# Fitting a minibinder to a fungal GST-domain protein

A tryptophan on one of the target's helices lends its broad ring to a site that mixes hydrophobic and charged side chains. The target is a GST N-terminal domain-containing protein from Schizophyllaceae, and its partner is a 63-residue minibinder. All structures and binding outcomes here are computed, not measured.

Target sequence: MKKSPPPNPIIFYDIPSDKVGCWSPNTWKIRYALNYKGLPFRTEWVEYPDIEAKCKEIGAEPTGTRDDKPLYTFPVIQDPNTGRVVSDGPKIARYLDDAYPDTPKLFPPGTEEKQDAVFAELIQKGGPALRPLVIPPVVNILNGVSKPYFRTTREKMFGGKLEELVPQGEDRKAALEHMREAFEAFAKRLDEGGPFILGDKPNFADFIVGGFLQWFRVTLGEDSDLWQAVSVWGNGRLLKYLEDLRPYEGNPRA

Starting binder: SNKDKILQATAKLFGMTQDQLDKVVEDNKEDLDSYDDDSKDDLIKFFNKVAKLGFYKFMKFYQ

Here is the predicted structure of the unmutated complex.
Amino acid sequence: MKKSPPPNPIIFYDIPSDKVGCWSPNTWKIRYALNYKGLPFRTEWVEYPDIEAKCKEIGAEPTGTRDDKPLYTFPVIQDPNTGRVVSDGPKIARYLDDAYPDTPKLFPPGTEEKQDAVFAELIQKGGPALRPLVIPPVVNILNGVSKPYFRTTREKMFGGKLEELVPQGEDRKAALEHMREAFEAFAKRLDEGGPFILGDKPNFADFIVGGFLQWFRVTLGEDSDLWQAVSVWGNGRLLKYLEDLRPYEGNPRA
Amino acid sequence: SNKDKILQATAKLFGMTQDQLDKVVEDNKEDLDSYDDDSKDDLIKFFNKVAKLGFYKFMKFYQ
Repeated sequence: MKKSPPPNPIIFYDIPSDKVGCWSPNTWKIRYALNYKGLPFRTEWVEYPDIEAKCKEIGAEPTGTRDDKPLYTFPVIQDPNTGRVVSDGPKIARYLDDAYPDTPKLFPPGTEEKQDAVFAELIQKGGPALRPLVIPPVVNILNGVSKPYFRTTREKMFGGKLEELVPQGEDRKAALEHMREAFEAFAKRLDEGGPFILGDKPNFADFIVGGFLQWFRVTLGEDSDLWQAVSVWGNGRLLKYLEDLRPYEGNPRA
Repeated sequence: SNKDKILQATAKLFGMTQDQLDKVVEDNKEDLDSYDDDSKDDLIKFFNKVAKLGFYKFMKFYQ
């Protein structure tokens, strides 16, 4: 009896943290997606200073520009089954549906516009608050060689110290209120049509939002004011949502 | 135009410079030009797409 050979593991490029494992919302959504589709993969952990060189070595395309130079970012996957190297989270997600059509879809037919609409509603209200609330604290969970790289590059971009970007007092209350408005509306949507955005099965938008929730949790910590707030927003609905996504987390340290 | 108003609102929301907005538009020109400025359904889809693109630019810049 002839069996189809198992696919070779996809190489998933991610940024490590010894303290917390997978942390980036940009890569978490792809980790969720690979696990949801049941695709074997292994993580290649690359520290910030080495990302550009690794991308060039494996032939990953730049994803933008910074200071008029090509910008190389993670996530990146290298698929030995097809010979493809794919950069950019959304492009990776579409590639996985196309290359592996017999796996659960990230973009079920006719659903992309609904996924975009739900995501747009969330980020329109809460998106601007993410930069000052969550990006500067990332430095605290990075490994030794990535800490100074992140601090130097982001302080150059901000024109000041990371700690000075973090909102305090009334500014922090206002930022948290914007986050609350966004996530209460999202929680209500889940109450009405959940457990996931489209109903009984997750899609790529769920993995994007789940990735943000993981990011908040591990970067600021579960004892932070942000996570304590998230845990009661929608009468605990967001925690339930994250628990519903738990089967697709895999091992975030592997 | 209605599409121009949506683009400017998105740029304001994410603190984008005009150069950053112009780059997003140019990089996605074929897709963004496909939406009819006089169609309410197309403007909703355009708004959602532009918000997503603006947010990704915002997050990618600080990744």

The binder meets the target mainly through its third helix. Each variant mutates the working design, meaning the best binder so far, and is compared with it. Mutations carry forward only where stated.

## Along the third helix

Binder Ala51 only grazes target Ala120 and Ile123. What does the longer, polar side chain of A51Q do?

Result: Computed binding is about the same. Gln51 rests against target Ala120, while binder Phe47 loses contact with target Gln124 and binder Lys60 loses a hydrogen bond. Gains and losses may cancel.

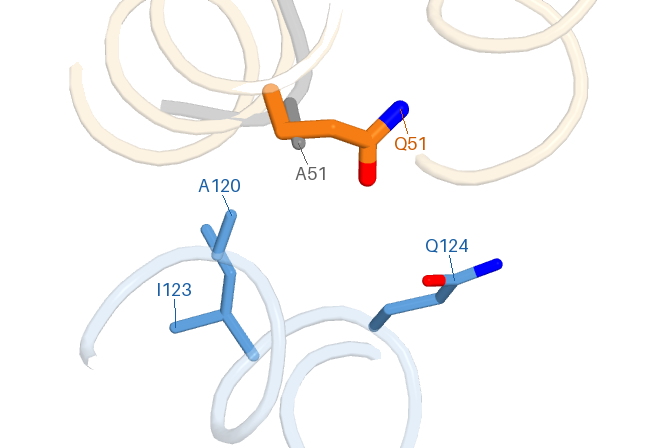
A51Q is shown with the old side chain in gray, the new one in orange and target Ala120, Ile123 and Gln124 in blue. The close-ups each come from a single predicted structure, whose polar contacts are dashed; the text follows the consensus of the predictions, so the two can differ.

Binder Phe61 touches target Met157, and its backbone hydrogen-bonds to target Arg66. Does the hydroxyl added by F61Y matter?

Result: Computed binding holds steady. Tyr61 keeps both interactions and also leans on Arg66, while binder Tyr62 stops packing against target Arg131.

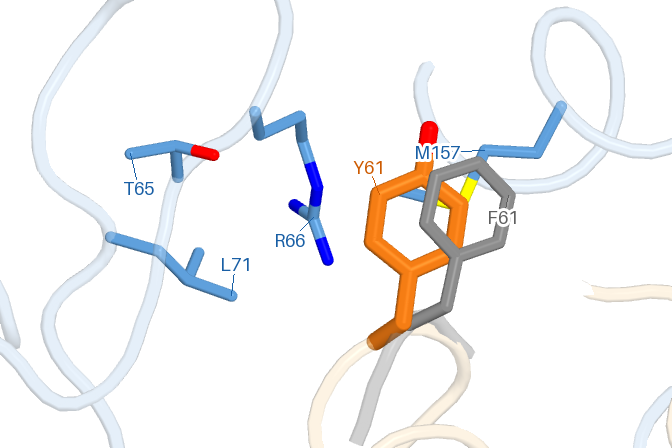
F61Y is shown beside target Thr65, Arg66, Leu71 and Met157.

Binder Phe55 sits in a pocket formed by target Phe119, Ile123, Gly127, Leu130 and Phe212. What happens when F55S puts a small, polar residue there?

Result: Computed binding goes down sharply, and the binder can no longer be placed reliably. Serine probably leaves this hydrophobic pocket unfilled.

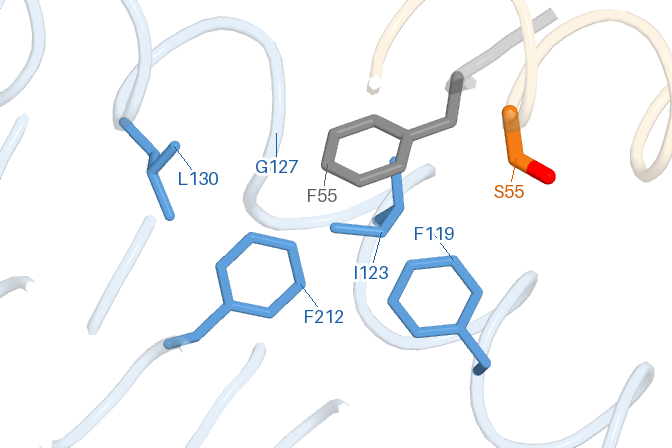
F55S is shown among target Phe119, Ile123, Gly127, Leu130 and Phe212.

Binder Met59 lies against the target's helical tryptophan, Trp215. How does M59K, similar in length but charged, fare?

Result: There is a steep fall in computed binding, with no dependable model of the complex. A likely cause is the cost of pulling lysine's charge out of water into a spot that suits nonpolar methionine.

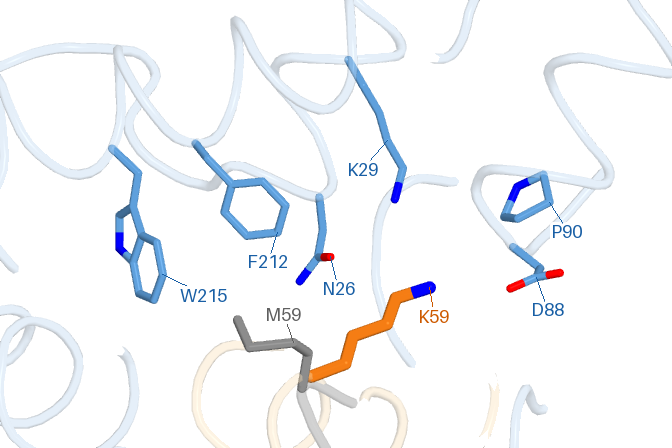
M59K is shown near target Asn26, Lys29, Phe212 and Trp215.

Glutamine reaches farther than serine. With F55Q, can it stand in for the ring between target Phe119, Leu130 and Phe212?

Result: Computed binding goes far down, and the binder's position becomes uncertain. A flexible, polar amide seems a poor match for these greasy walls.

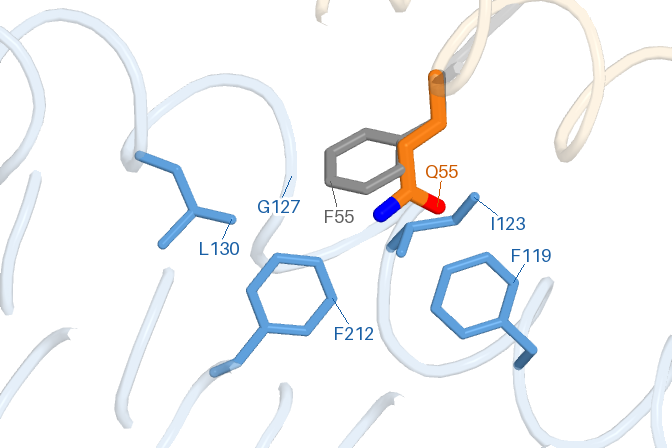
F55Q, laid onto the earlier design's pose, is shown with target Phe119, Ile123, Leu130 and Phe212.

Binder Asn48 touches target Asp116, Ala117 and Ala120. Binder Lys60 forms a salt bridge with target Asp88 and a hydrogen bond to the backbone of target Thr63. What if N48I/K60I makes both hydrophobic?

Result: Computed binding goes down. Ile48 keeps the same neighbours, but Ile60 hardly reaches the target. Binder Tyr56 trades contact with target Phe119 for a hydrogen bond to Asp88. Losing lysine's polar bonds may be the cost, though neither mutation is tested alone.

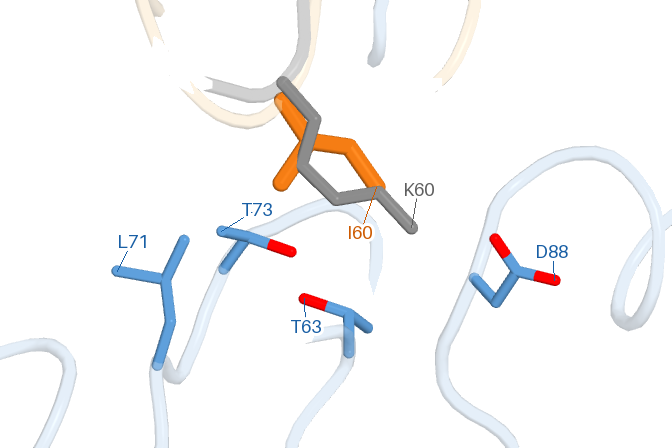
K60I is shown with target Thr63, Leu71, Thr73 and Asp88.

Binder Phe47 rests on target Gln124. What comes of giving the ring a hydroxyl through F47Y?

Result: Little changes in computed binding. Tyr47 keeps the contact and adds a hydrogen bond to Gln124, which may merely replace one with water.

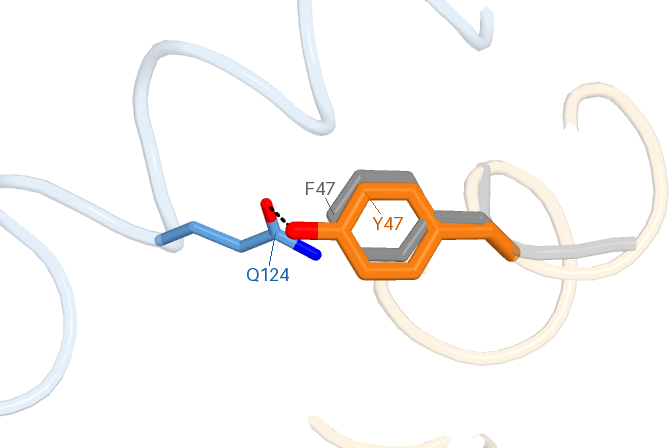
F47Y is shown next to target Gln124.

F55Y adds the same hydroxyl to the ring that spans the target pocket from Phe119 to Leu130. Does this position respond in the same way?

Result: Here computed binding goes down. Tyr55 still touches target Phe119, Ile123 and Phe212 but not Gly127 or Leu130, and binder Tyr56 parts from Phe119. The hydroxyl probably keeps the ring from seating fully.

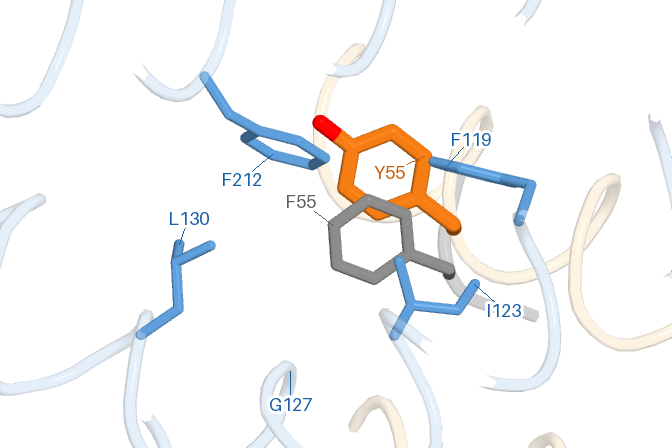
F55Y is shown among target Phe119, Ile123, Gly127, Leu130 and Phe212.

Threonine offers a methyl group beside its hydroxyl. How does F55T compare with the phenylalanine lying against target Phe119, Ile123 and their neighbours?

Result: Computed binding drops steeply, and no trustworthy arrangement emerges. Threonine is presumably too short for the pocket, and its branching near the backbone also suits helices poorly.

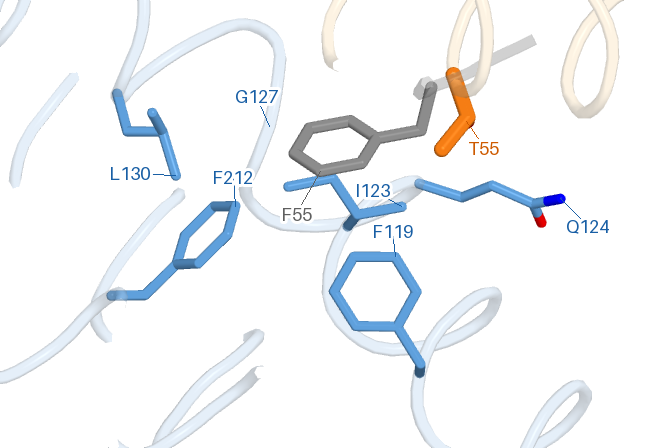
F55T is shown with target Phe119, Ile123, Gln124, Leu130 and Phe212.

## The acidic edge and the pocket

Binder Lys45 makes a salt bridge with target Glu113. What follows when K45H brings in a mostly neutral ring?

Result: Computed binding stays level. His45 touches Glu113 and hydrogen-bonds to it, apparently an adequate substitute for the charge pair.

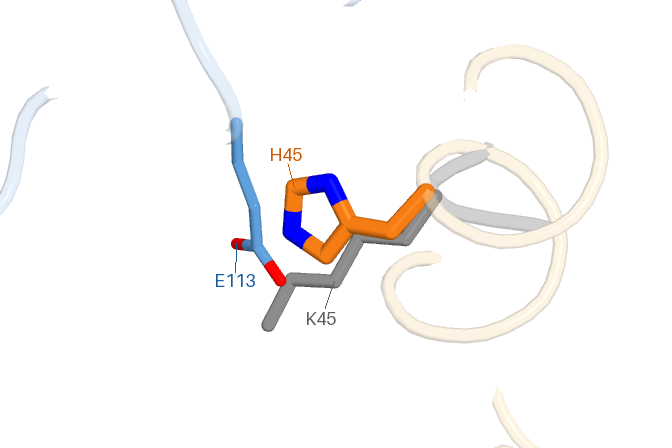
K45H is shown beside target Glu113.

What about K45N, which replaces the same lysine, paired with target Glu113, with a short amide?

Result: Computed binding is essentially unchanged. Asn45 also hydrogen-bonds to Glu113, while binder Lys60 loses its bond to the backbone of target Thr63. A positive charge seems optional at position 45.

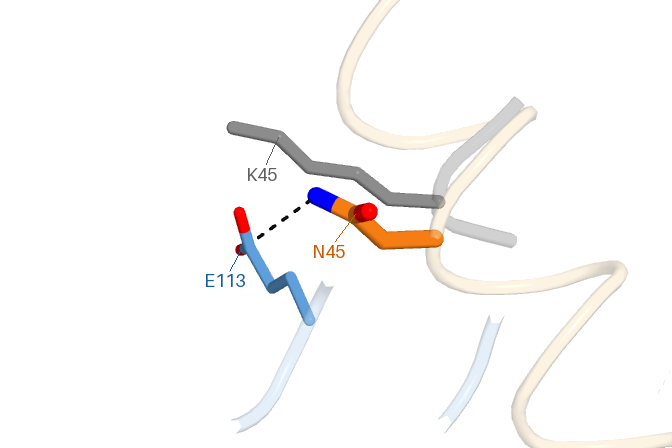
K45N is shown beside target Glu113.

F55H/K60T puts a smaller, polar ring in place of Phe55 in the hydrophobic pocket and shortens the residue that reaches target Thr63 and Asp88. How does the pair fare?

Result: Computed binding goes down. His55 retains target Phe119, Ile123 and Phe212 but misses Gly127 and Leu130. Thr60 touches target Thr73 and has no salt bridge. Binder Met59 gains a backbone hydrogen bond to target Asn26, and binder Tyr62 loses packing against target Arg131. Either mutation, or both, could be responsible.

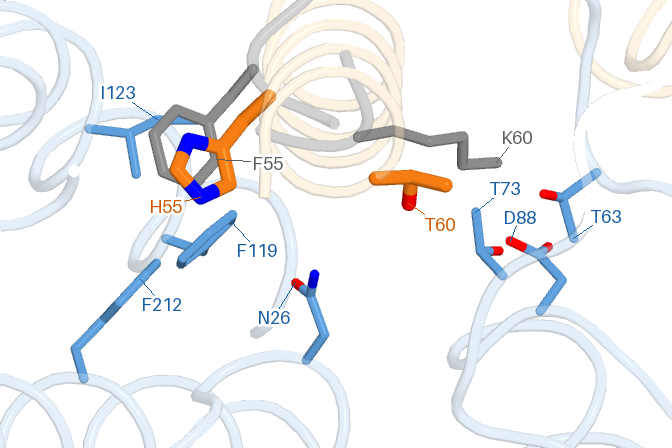
F55H/K60T is shown with target Thr73, Asp88, Phe119, Ile123 and Phe212.

## The binder's C-terminus

Binder Gln63, just beyond the third helix, hydrogen-bonds to target Asn26 and, through its backbone, to target Arg154. What does exchanging its amide for a hydrocarbon in Q63L do?

Result: Computed binding goes up sharply, and this variant becomes the working design. Leu63 nestles against target Trp23, Pro25, Val138 and Trp215, with a backbone hydrogen bond to target Tyr48. Asn26 now bonds to the backbone of binder Met59. Covering a hydrophobic patch while Asn26 keeps a partner is the likely benefit.

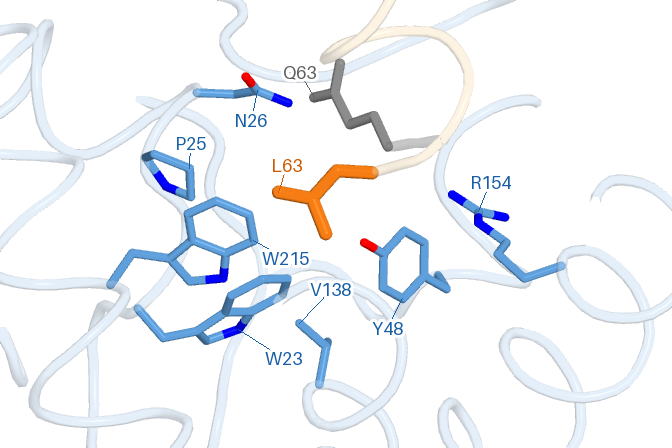
Q63L is shown with target Trp23, Pro25, Asn26, Tyr48, Val138 and Trp215.

## Around the helix face

Binder Lys45 pairs with target Glu113, while binder Lys52 pairs with target Asp116 and touches Phe119. What is the effect of K45N/K52W?

Result: Computed binding goes down. Asn45 hydrogen-bonds to Glu113, and Trp52 meets target Pro90, Phe119 and Ile208. Binder Lys49 takes over the Asp116 salt bridge, but binder Tyr56 and Leu63 lose target Phe119 and Val138, respectively. Since K45N alone is neutral in the earlier design, suspicion falls on the bulky tryptophan, which may displace its neighbours.

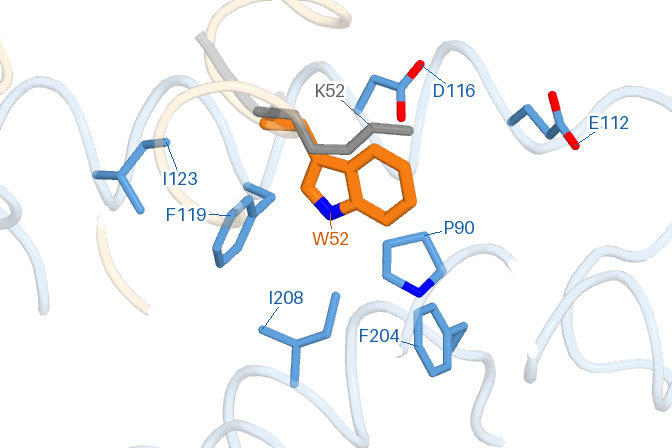
K52W is shown near target Pro90, Asp116, Phe119 and Ile208.

K45R keeps the positive charge that lysine presents to target Glu113. Does its different shape make a difference?

Result: Computed binding barely moves. Arg45 preserves the salt bridge without lysine's close packing, consistent with a tolerant position.

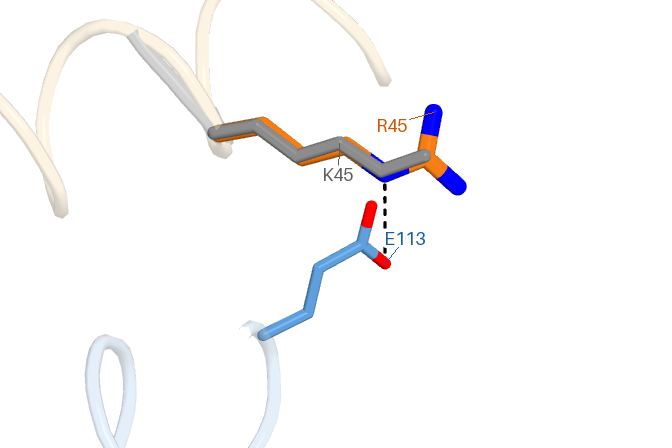
K45R is shown beside target Glu113.

With Leu63 now in the binder, Phe55 still fills the pocket bounded by target Phe119, Leu130 and Phe212. What does F55Q do in this setting?

Result: Computed binding goes down, though less drastically than before. The binder can still be placed, perhaps because Leu63 helps hold it. Gln55 reaches only target Phe119 and Ile123, leaving the rest of the pocket untouched.

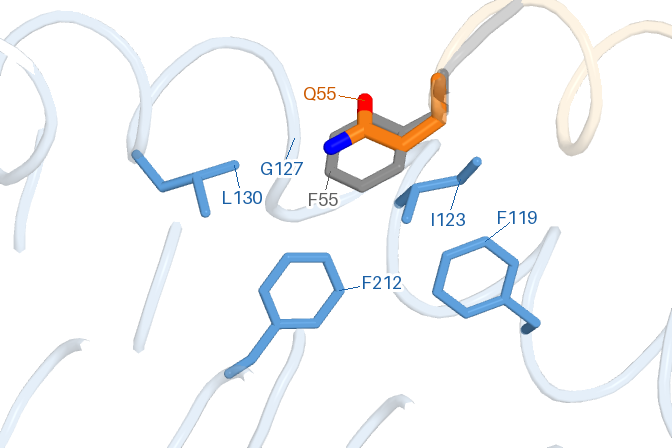
F55Q is shown among target Phe119, Ile123, Gly127, Leu130 and Phe212.

Lys23, on the binder's second helix, has no lasting contact with the target, while binder Lys52 meets target Asp116 and Phe119. How does K23E/K52V fare?

Result: Computed binding goes up, and both mutations join the working design. Glu23 touches target Gly64 and hydrogen-bonds to the backbone and side chain of target Thr65. Val52 fits against target Asp116, Phe119 and Ala120. Binder Lys49 picks up the Asp116 salt bridge, and binder Tyr56 leaves Phe119. The new hydrogen bonds and compact packing may both help, but their shares cannot be separated.

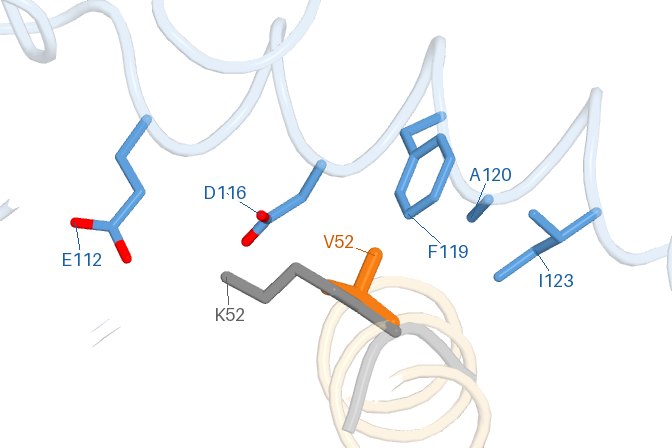
K52V is shown with target Asp116, Phe119, Ala120 and Ile123.

Binder Phe58 lies against target Arg131. What happens when F58I replaces the ring with a smaller, branched side chain?

Result: Computed binding goes up, and the working design takes on F58I. Ile58 has no persistent target contact, while binder Phe14 gains contact with target Pro128 and binder Ala51 with target Gln124. The binder may settle differently, but the contacts at position 58 do not explain the gain.

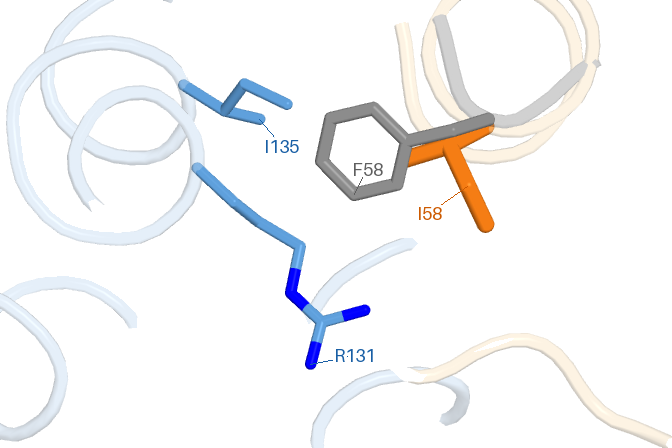
F58I is shown near target Arg131 and Ile135.

## The whole interface

The best design overall carries K23E/K52V/F58I/Q63L. Its computed binding is far above that of the start, and its interface is predicted with confidence.

Final binder: SNKDKILQATAKLFGMTQDQLDEVVEDNKEDLDSYDDDSKDDLIKFFNKVAVLGFYKIMKFYL

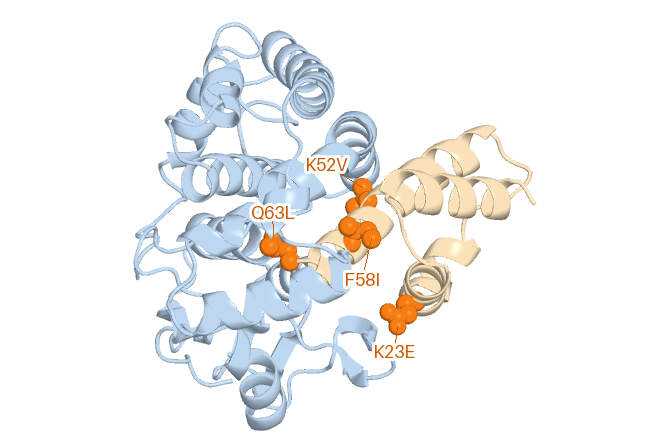
The final complex is shown with the target in pale blue, the binder in pale orange and the side chains that differ from the start as orange spheres.

The predictions favor a binder anchored by three hydrophobic side chains: Phe55 in the pocket between target Phe119, Leu130 and Phe212, Met59 on target Trp215, and Leu63 against the patch around target Trp23 and Pro25. Phenylalanine outperforms every smaller or more polar replacement tried at position 55, even tyrosine.

Around these anchors, they favor Glu23 reaching target Thr65 together with a compact Val52, and isoleucine over phenylalanine at position 58. Binder Lys49 and Lys60 supply salt bridges to target Asp116 and Asp88. Both variants lacking Lys60 fare worse, although each carries another mutation. Binder position 45 accepts several polar partners for target Glu113, and the polar groups tried at 47, 51 and 61 bring no clear benefit.

For predicted binding, the choices to avoid are a small or polar residue at 55, lysine at 59, glutamine in place of leucine at 63 and, probably, a bulky ring at 52.